The target is a CSD domain-containing protein from a Clostridia bacterium: MGKEKVYRGIVKNYNEKKGYGFIAREDKQGDLFFHISDVLDRDYNPQRNEQVEFEVAEGRKDRQKAIQVKRVVK

The starting binder is a nanobody (VHH): QVQLQESGGGLVQAGGSLRLTCALSERNSDISAMGWFRQPPGKEREFVASLNLDFGSTHYTDSVKGRFTISRDNAENTLYLQMNSLKTEDTAVYYCAASEGYGGFTVSDADYWGQGTQVTVSS

Modelled complex:
């Protein structure tokens, strides 16, 4: 249950109209796609340079995505 | 509706350069990414490069990093692939591609395809 790895990264960009963006991962594994529906706090509007925590899930066949995205306050 | 037309292919010696052009006949606001794939002789089509139209970010397959550059003009109707330091392994039919939705391409995941342009690199 608590076995899922939690990663950290910084919001690189976010398109509010289309509801998606990318996270620059601290572990340098490349940018990771996220959609606003996978952001836990419905009131959080992602902005560039904000620190987030997330889990990695499989999306399409050869792509991964961020899920359980949570802003790291302060 | 959305149509893609490649040009600029040809025969070039190893070490040479070519610039491919892809004309987009109609802009669809749902298109979020454009890119290039290639199909070498006797092999499956493979990803080469992509450009996210919403953020301007680019991605390249490892074998072309530092040699190929994807770009577009300011009118946003034309996509380019500048290919430098060409190798015989770059010989392939090159396809322009576009995708709707959440940007990026997989090996087989594009919504629109061009007809292809042949690039042949001789030793």
């Amino acid at each position: 249950m608590g076995k899922e790895k939690v990663y950290r990264g910084i919001v690189k960009n976010y398109n509010e109209k289309k509801g998606y963006g990318f996270i620059a991962r601290e572990d340098k594994q490349g940018d990771l796609f996220f959609h606003i529906s996978d952001v836990l706090d419905r009131d959080y509007n992602p902005q560039r340079n904000e620190q987030v925590e997330f889990e990695v899930a499989e999306g399409r066949k050869d792509r991964q995505k961020a899920i359980q995205v949570k802003r790291v306050v302060k | 509706q959305v149509q893609l037309q490649e040009s600029g292919g040809g025969l070039v010696q190893a070490g040479g350069s070519l610039r491919l052009t892809c004309a987009l006949s109609e802009r669809n606001s749902d298109i979020s990414a454009m890119g290039w794939f290639r199909q070498p002789p006797g092999k499956e089509r493979e990803f080469v490069a992509s450009l996210n139209l919403d953020f301007g970010s680019t991605h390249y397959t490892d074998s072309v990093k530092g040699r190929f550059t994807i770009s577009r003009d300011n009118a946003e109707n034309t996509l380019y692939l500048q290919m430098n330091s060409l190798k015989t392994e770059d010989t392939a039919v090159y396809y322009c591609a576009a995708s709707e939705g959440y940007g990026g391409f997989t090996v087989s995941d594009a919504d629109y395809w061009g007809q292809g342009t042949q690039v042949t690199v001789s030793s």

The site lies on the target's strands, at K12, N13, Y14, N15, Y20, G21, F22, F33, R60 and R63, and on its loops, at K17, K18 and K61. It mixes aromatic rings with positively charged side chains. Residues are numbered sequentially along each chain, without an antibody numbering scheme. Every structure and binding change here is a computer prediction, not an experimental observation.

At the start, the binder's CDR1 reaches target K18 through the backbone of S29. In CDR2, N52 and D54 hydrogen bond to target Y20, D54 forms a salt bridge with K18, and F55 lies against the target. In CDR3, Y102 rests on target Y20, F33 and H35, and T106 on R63. Each mutant is built from and compared with the reference, the best design so far, which begins as this nanobody.

Does F55W cost us anything in binding to the target? Yes, predicted binding falls. The binder's F55 nestles against target N13, Y14, N15, Y20, G21 and F22, whereas the tryptophan mutant has no reliable bound structure. Glycine's lack of a side chain can leave room for a ring to lie close to a strand, and the larger indole may not fit that space.

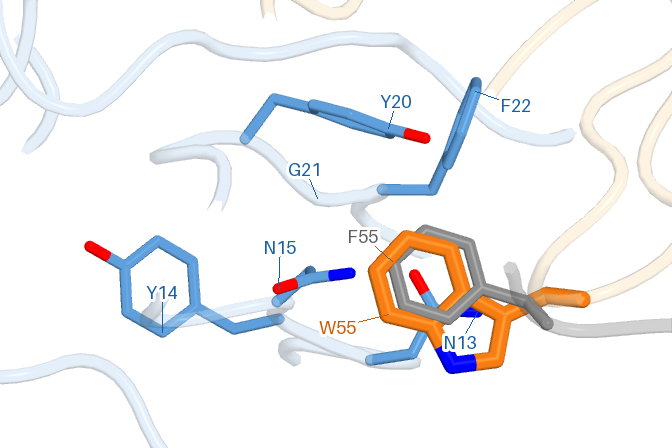
F55W beside target N13, Y14, N15, Y20, G21 and F22, with the old side chain gray, the new one orange and target residues blue. Here and below, any dashes link polar atoms that lie close in one sampled model; the text counts only contacts that most of the models share.

True or false: F55P with G103N strengthens binding? False; binding is predicted to weaken. The mutant cannot be placed on the target with confidence. G103, in CDR3, only grazes target R63, while proline at 55 removes a well-packed ring and constrains the CDR2 backbone. That makes F55P the likelier cause, though the two are not separated.

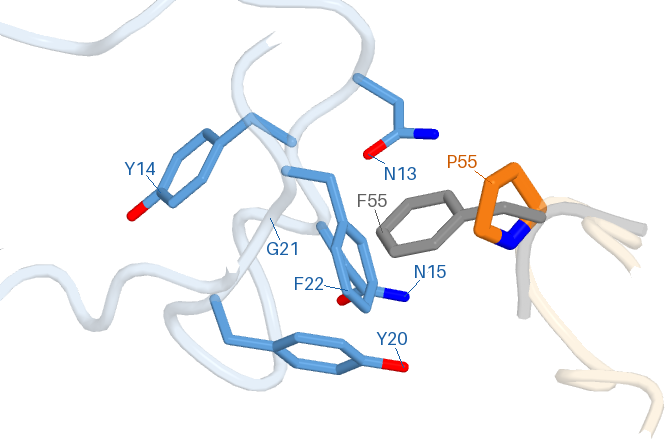
F55P, laid onto the earlier design's pose, near target N13, Y14, N15, Y20, G21 and F22.

Would S29D with E100L disrupt binding? No, predicted binding improves, and this mutant becomes the reference. The contacts do not explain why. D29 keeps the backbone hydrogen bond to target K18, and position 100, in CDR3, makes no lasting contact as either glutamate or leucine.

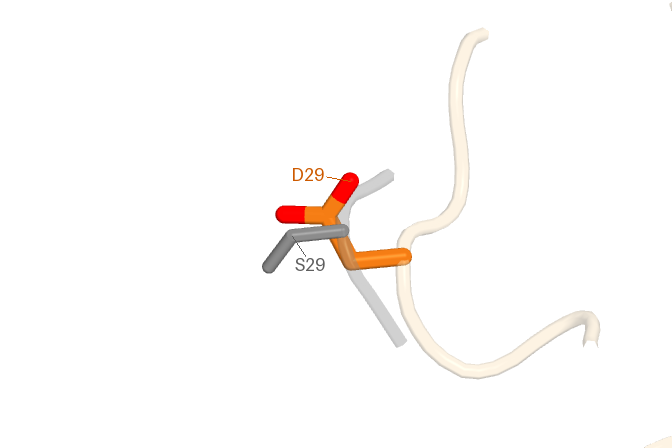
S29D, with no target residue close enough to be drawn.

Does D29T with N52I sacrifice binding strength? Yes, the predicted loss is large. No dependable complex emerges. Threonine could in principle keep position 29's backbone bond to target K18, but isoleucine cannot replace the N52 side chain as a hydrogen-bond partner for target Y20. That loss is a plausible, unproven cause.

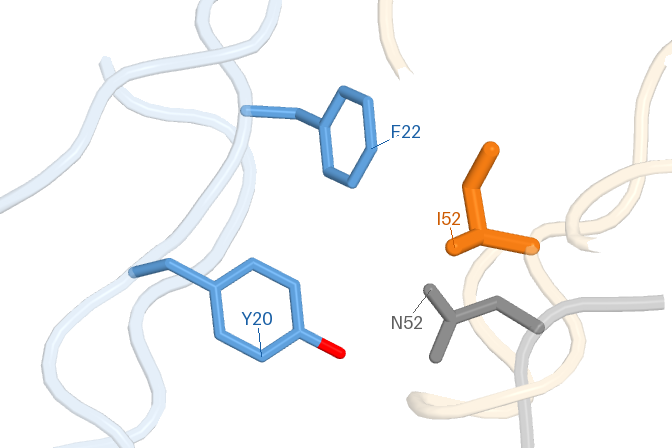
N52I near target Y20 and F22.

Does N52D with Y102I retain, exceed or fall short of the reference's binding? It falls far short in the prediction. In the reference, N52 bonds to target Y20 and Y102 lies on target F33; the mutant's placement is uncertain. Aspartate resembles asparagine in shape but lacks its hydrogen-bond donor and adds a charge close to the binder's D54, while isoleucine removes a ring. Either could matter.

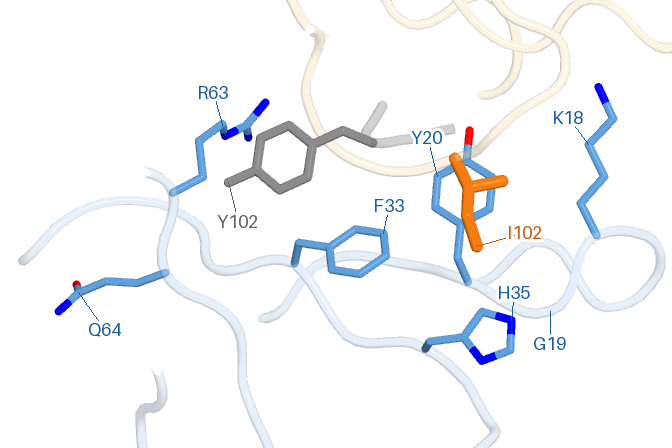
Y102I among target K18, G19, Y20, F33, H35, R63 and Q64.

Does S57D with G101F cost us any binding? No, it gains predicted binding and becomes the reference. S57, in CDR2, has no steady partner, but D57 forms a salt bridge with target K12. Position 101, in CDR3, stays out of regular contact, and the binder's I31 gains a backbone hydrogen bond to target K18. The new charge pair is an appealing explanation, although F101 might help by shaping its loop.

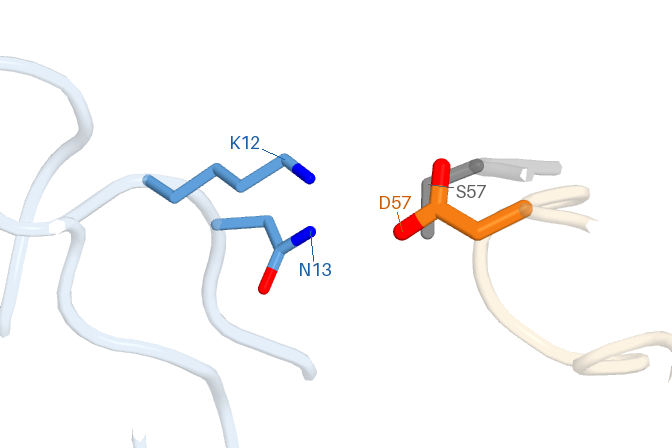
S57D beside target K12 and N13.

True or false: Y102P strengthens binding? False; predicted binding is essentially unchanged, so the reference stays. Here Y102 rests on target F33 and H35 and makes a backbone hydrogen bond to R63. Proline instead sits against Y20 and F33, and the binder's D109 gains a salt bridge with R63. The gains and losses appear to balance.

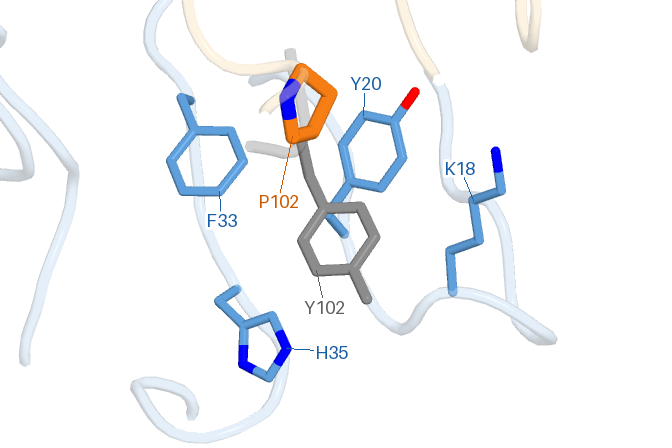
Y102P near target K18, Y20, F33 and H35.

Would D29S with Y102E disrupt binding? No, modelled binding looks undisturbed, and the reference is kept. Serine preserves the bond to target K18, as expected for a backbone contact. E102 gives up target H35 and the bond to R63 but lies against F33 and R60, while the binder's T106 settles on R63. Despite its charge, the glutamate forms no salt bridge.

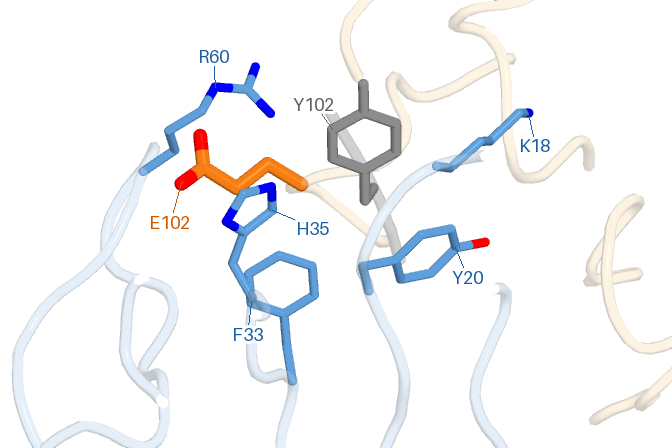
Y102E near target K18, Y20, F33, H35 and R60.

Does G103Y with T106Y sacrifice binding strength? No, predicted strength is preserved, without enough gain to replace the reference. G103 only brushes target Y20, F22 and R63, whereas Y103 lies against R60, hydrogen bonds to it, and makes a backbone bond to R63. Position 106 shifts from target K61 to R63. However, the binder's Y102 loses its F33 contact and its own R63 bond, so the added rings seem to trade one set of contacts for another.

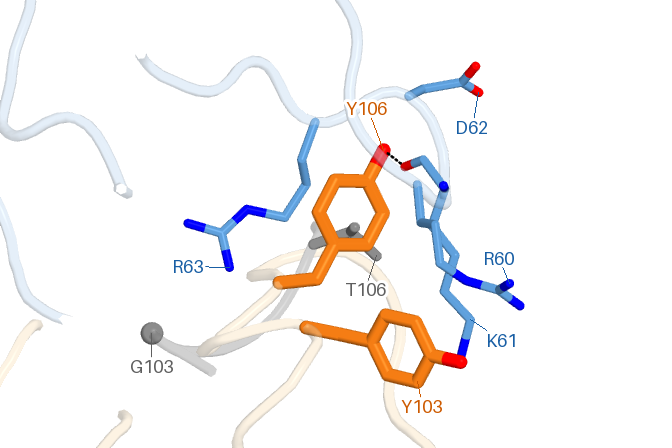
G103Y and T106Y near target R60, K61, D62 and R63, with the old binder laid onto the new pose.

Does Y102M retain, exceed or fall short of the reference's binding? It retains it in the model, and the reference stands. Methionine leaves tyrosine's partners, target F33, H35 and R63, and rests on F22. A flexible, nonpolar side chain can apparently find another home on this aromatic surface.

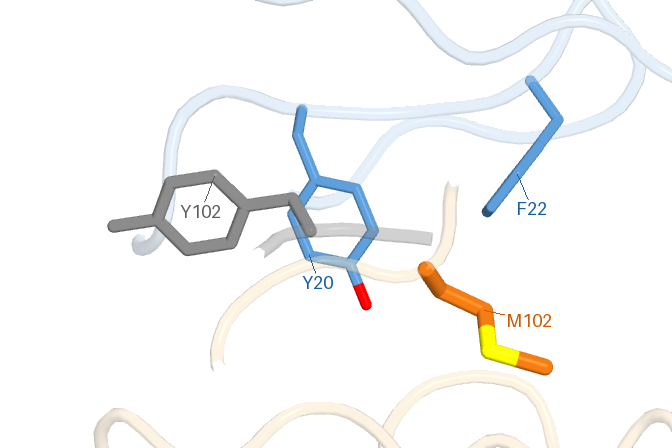
Y102M near target Y20 and F22, with the old binder laid onto the new pose.

Does D29Y with F55W cost us any binding? Yes, a great deal is predicted to be lost. With no trustworthy complex, neither position 29's bond to target K18 nor position 55's packing can be confirmed. Tryptophan is already unfavorable on its own in the starting design, and the bulky Y29 may or may not add to the damage.

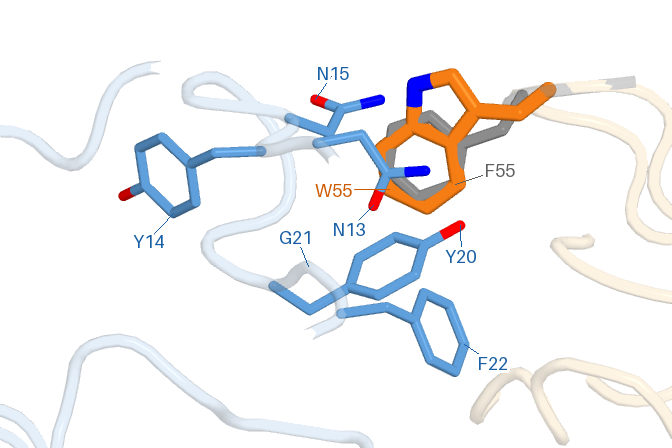
F55W against target N13, Y14, N15, Y20, G21 and F22.

True or false: F55G with Y102L strengthens binding? False; predicted binding is much weaker. The model finds no convincing way to seat the mutant. Leucine replaces the ring on target F33 and H35, while glycine removes the whole side chain that covers the patch around G21. Since position 102 accepts methionine and proline, the missing phenylalanine is the stronger suspect.

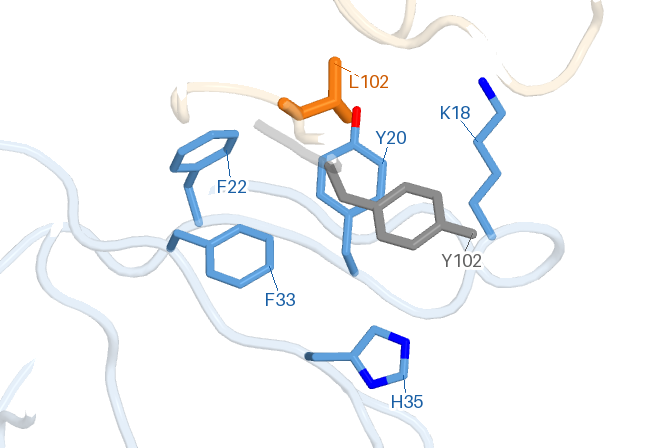
Y102L, laid onto the earlier design's pose, near target K18, Y20, F22, F33 and H35.

Would F55Y disrupt binding? Yes, the predicted disruption is severe. A single added hydroxyl turns a well-seated ring into a mutant with no reliable placement. The space framed by target N13 to N15 and Y20 to F22 may offer neither room nor a hydrogen-bond partner for it. Being aromatic is apparently not enough here.

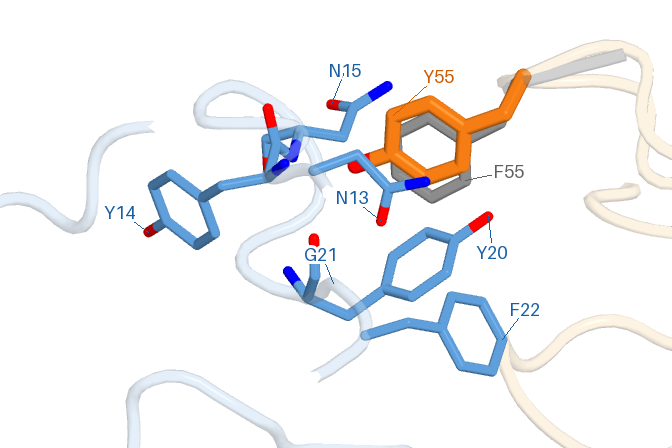
F55Y, laid onto the earlier design's pose, near target N13, Y14, N15, Y20, G21 and F22.

Does F55Y with Y102K sacrifice binding strength? Yes, predicted strength drops sharply. Again the bound arrangement is uncertain. Lysine swaps the ring on target F33 and H35 for a positive charge near a basic surface, which could be unwelcome, but F55Y alone is enough to give a loss of this kind.

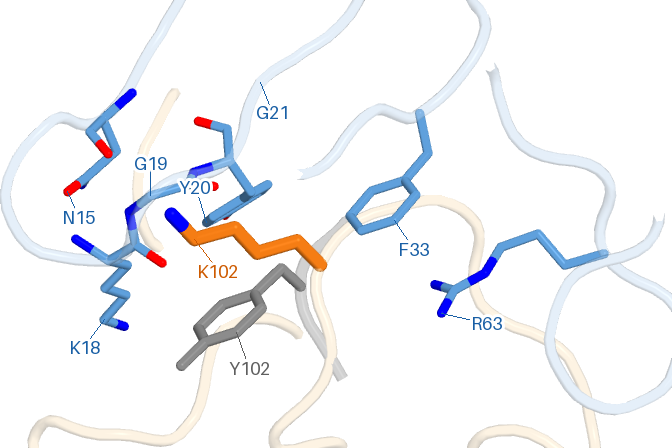
Y102K, laid onto the earlier design's pose, near target N15, K18, G19, Y20, G21, F33 and R63.

Does Y102P with G103D and S108E retain, exceed or fall short of the reference's binding? It exceeds it in the prediction and becomes the reference. P102 again sits on target Y20 and F33. Where glycine makes only glancing contact, D103 lies against F33 and R60, forms salt bridges with R60 and R63, and adds a backbone bond to R63. Position 108, previously without a partner, gains a backbone bond to target K61, and the binder's D109 pairs with both arginines. Y102P alone is neutral, so the added acids probably drive the gain, though their shares and any help from proline are unresolved.

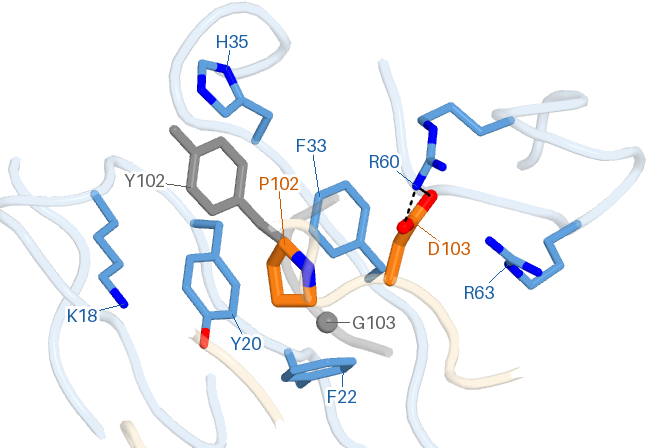
Y102P and G103D among target K18, Y20, F22, F33, H35, R60 and R63.

Does N52Y with D57W and G104L cost us any binding? Yes, the predicted cost is heavy. No credible complex is found. Large rings replace both N52, which bonds to target Y20, and D57, which pairs with K12, while leucine adds bulk where CDR3 skims R63. Lost polar contacts and crowding are both possible causes.

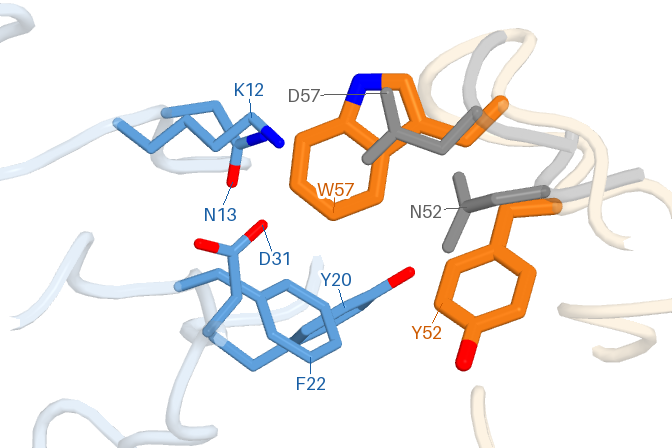
D57W and N52Y near target K12, N13, Y20, F22 and D31.

True or false: A33I strengthens binding? True, predicted binding improves, and the mutant becomes the reference. The binder's position 33, in CDR1, has no steady target contact before or after, so direct contact does not account for the gain. Isoleucine may fill space within the nanobody and support its binding loops.

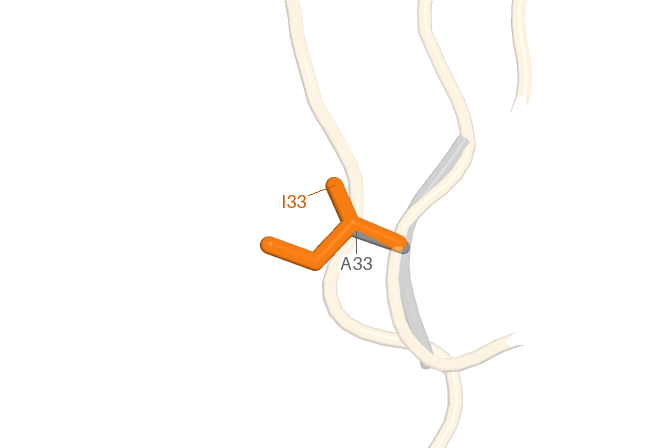
A33I, with no target residue near enough to be drawn.

This last mutant is the best design overall, with a confidently modelled interface and predicted binding far better than the start. It carries S29D, A33I, S57D, E100L, G101F, Y102P, G103D and S108E: QVQLQESGGGLVQAGGSLRLTCALSERNDDISIMGWFRQPPGKEREFVASLNLDFGDTHYTDSVKGRFTISRDNAENTLYLQMNSLKTEDTAVYYCAASLFPDGFTVEDADYWGQGTQVTVSS

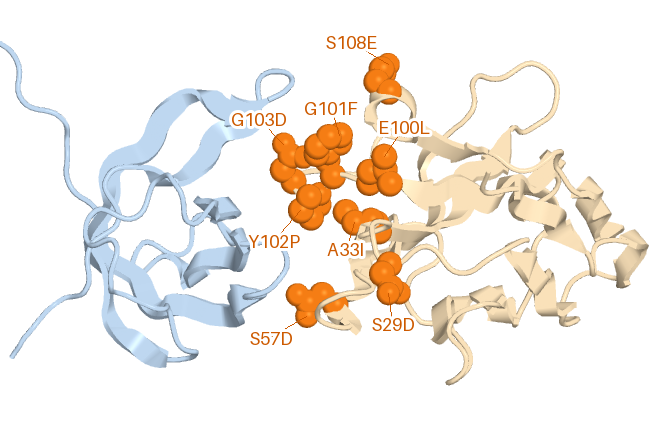
The whole final complex, with the target pale blue, the binder pale orange and side chains that differ from the start as orange spheres.

The predictions favor a binder with a snug aromatic anchor and acidic groups facing the target's lysines and arginines. The anchor is phenylalanine at binder position 55, against target N13 to N15 and Y20 to F22. Beside it, N52 and D54 hydrogen bond to target Y20. Among the binder's acids, D54 pairs with target K18, D57 with K12, D103 with R60 and R63, and D109 with K61 and R63.

Binder residues 29, 31 and 32 also hydrogen bond to target K18. Position 29 uses its backbone, and either serine or aspartate serves. In CDR3, F101 rests on target R60, P102 on Y20, and the backbone of E108 reaches K61. Position 102 is permissive, accepting tyrosine, proline, methionine or glutamate, and isoleucine is favored over alanine at binder position 33.

Above all, the predictions argue against replacing F55, even with another aromatic residue. They also caution against changing N52, though every such mutant carries other mutations too. Extra tyrosines at 103 and 106 bring no predicted advantage, whereas the design with aspartate facing the target's arginines is predicted to bind better.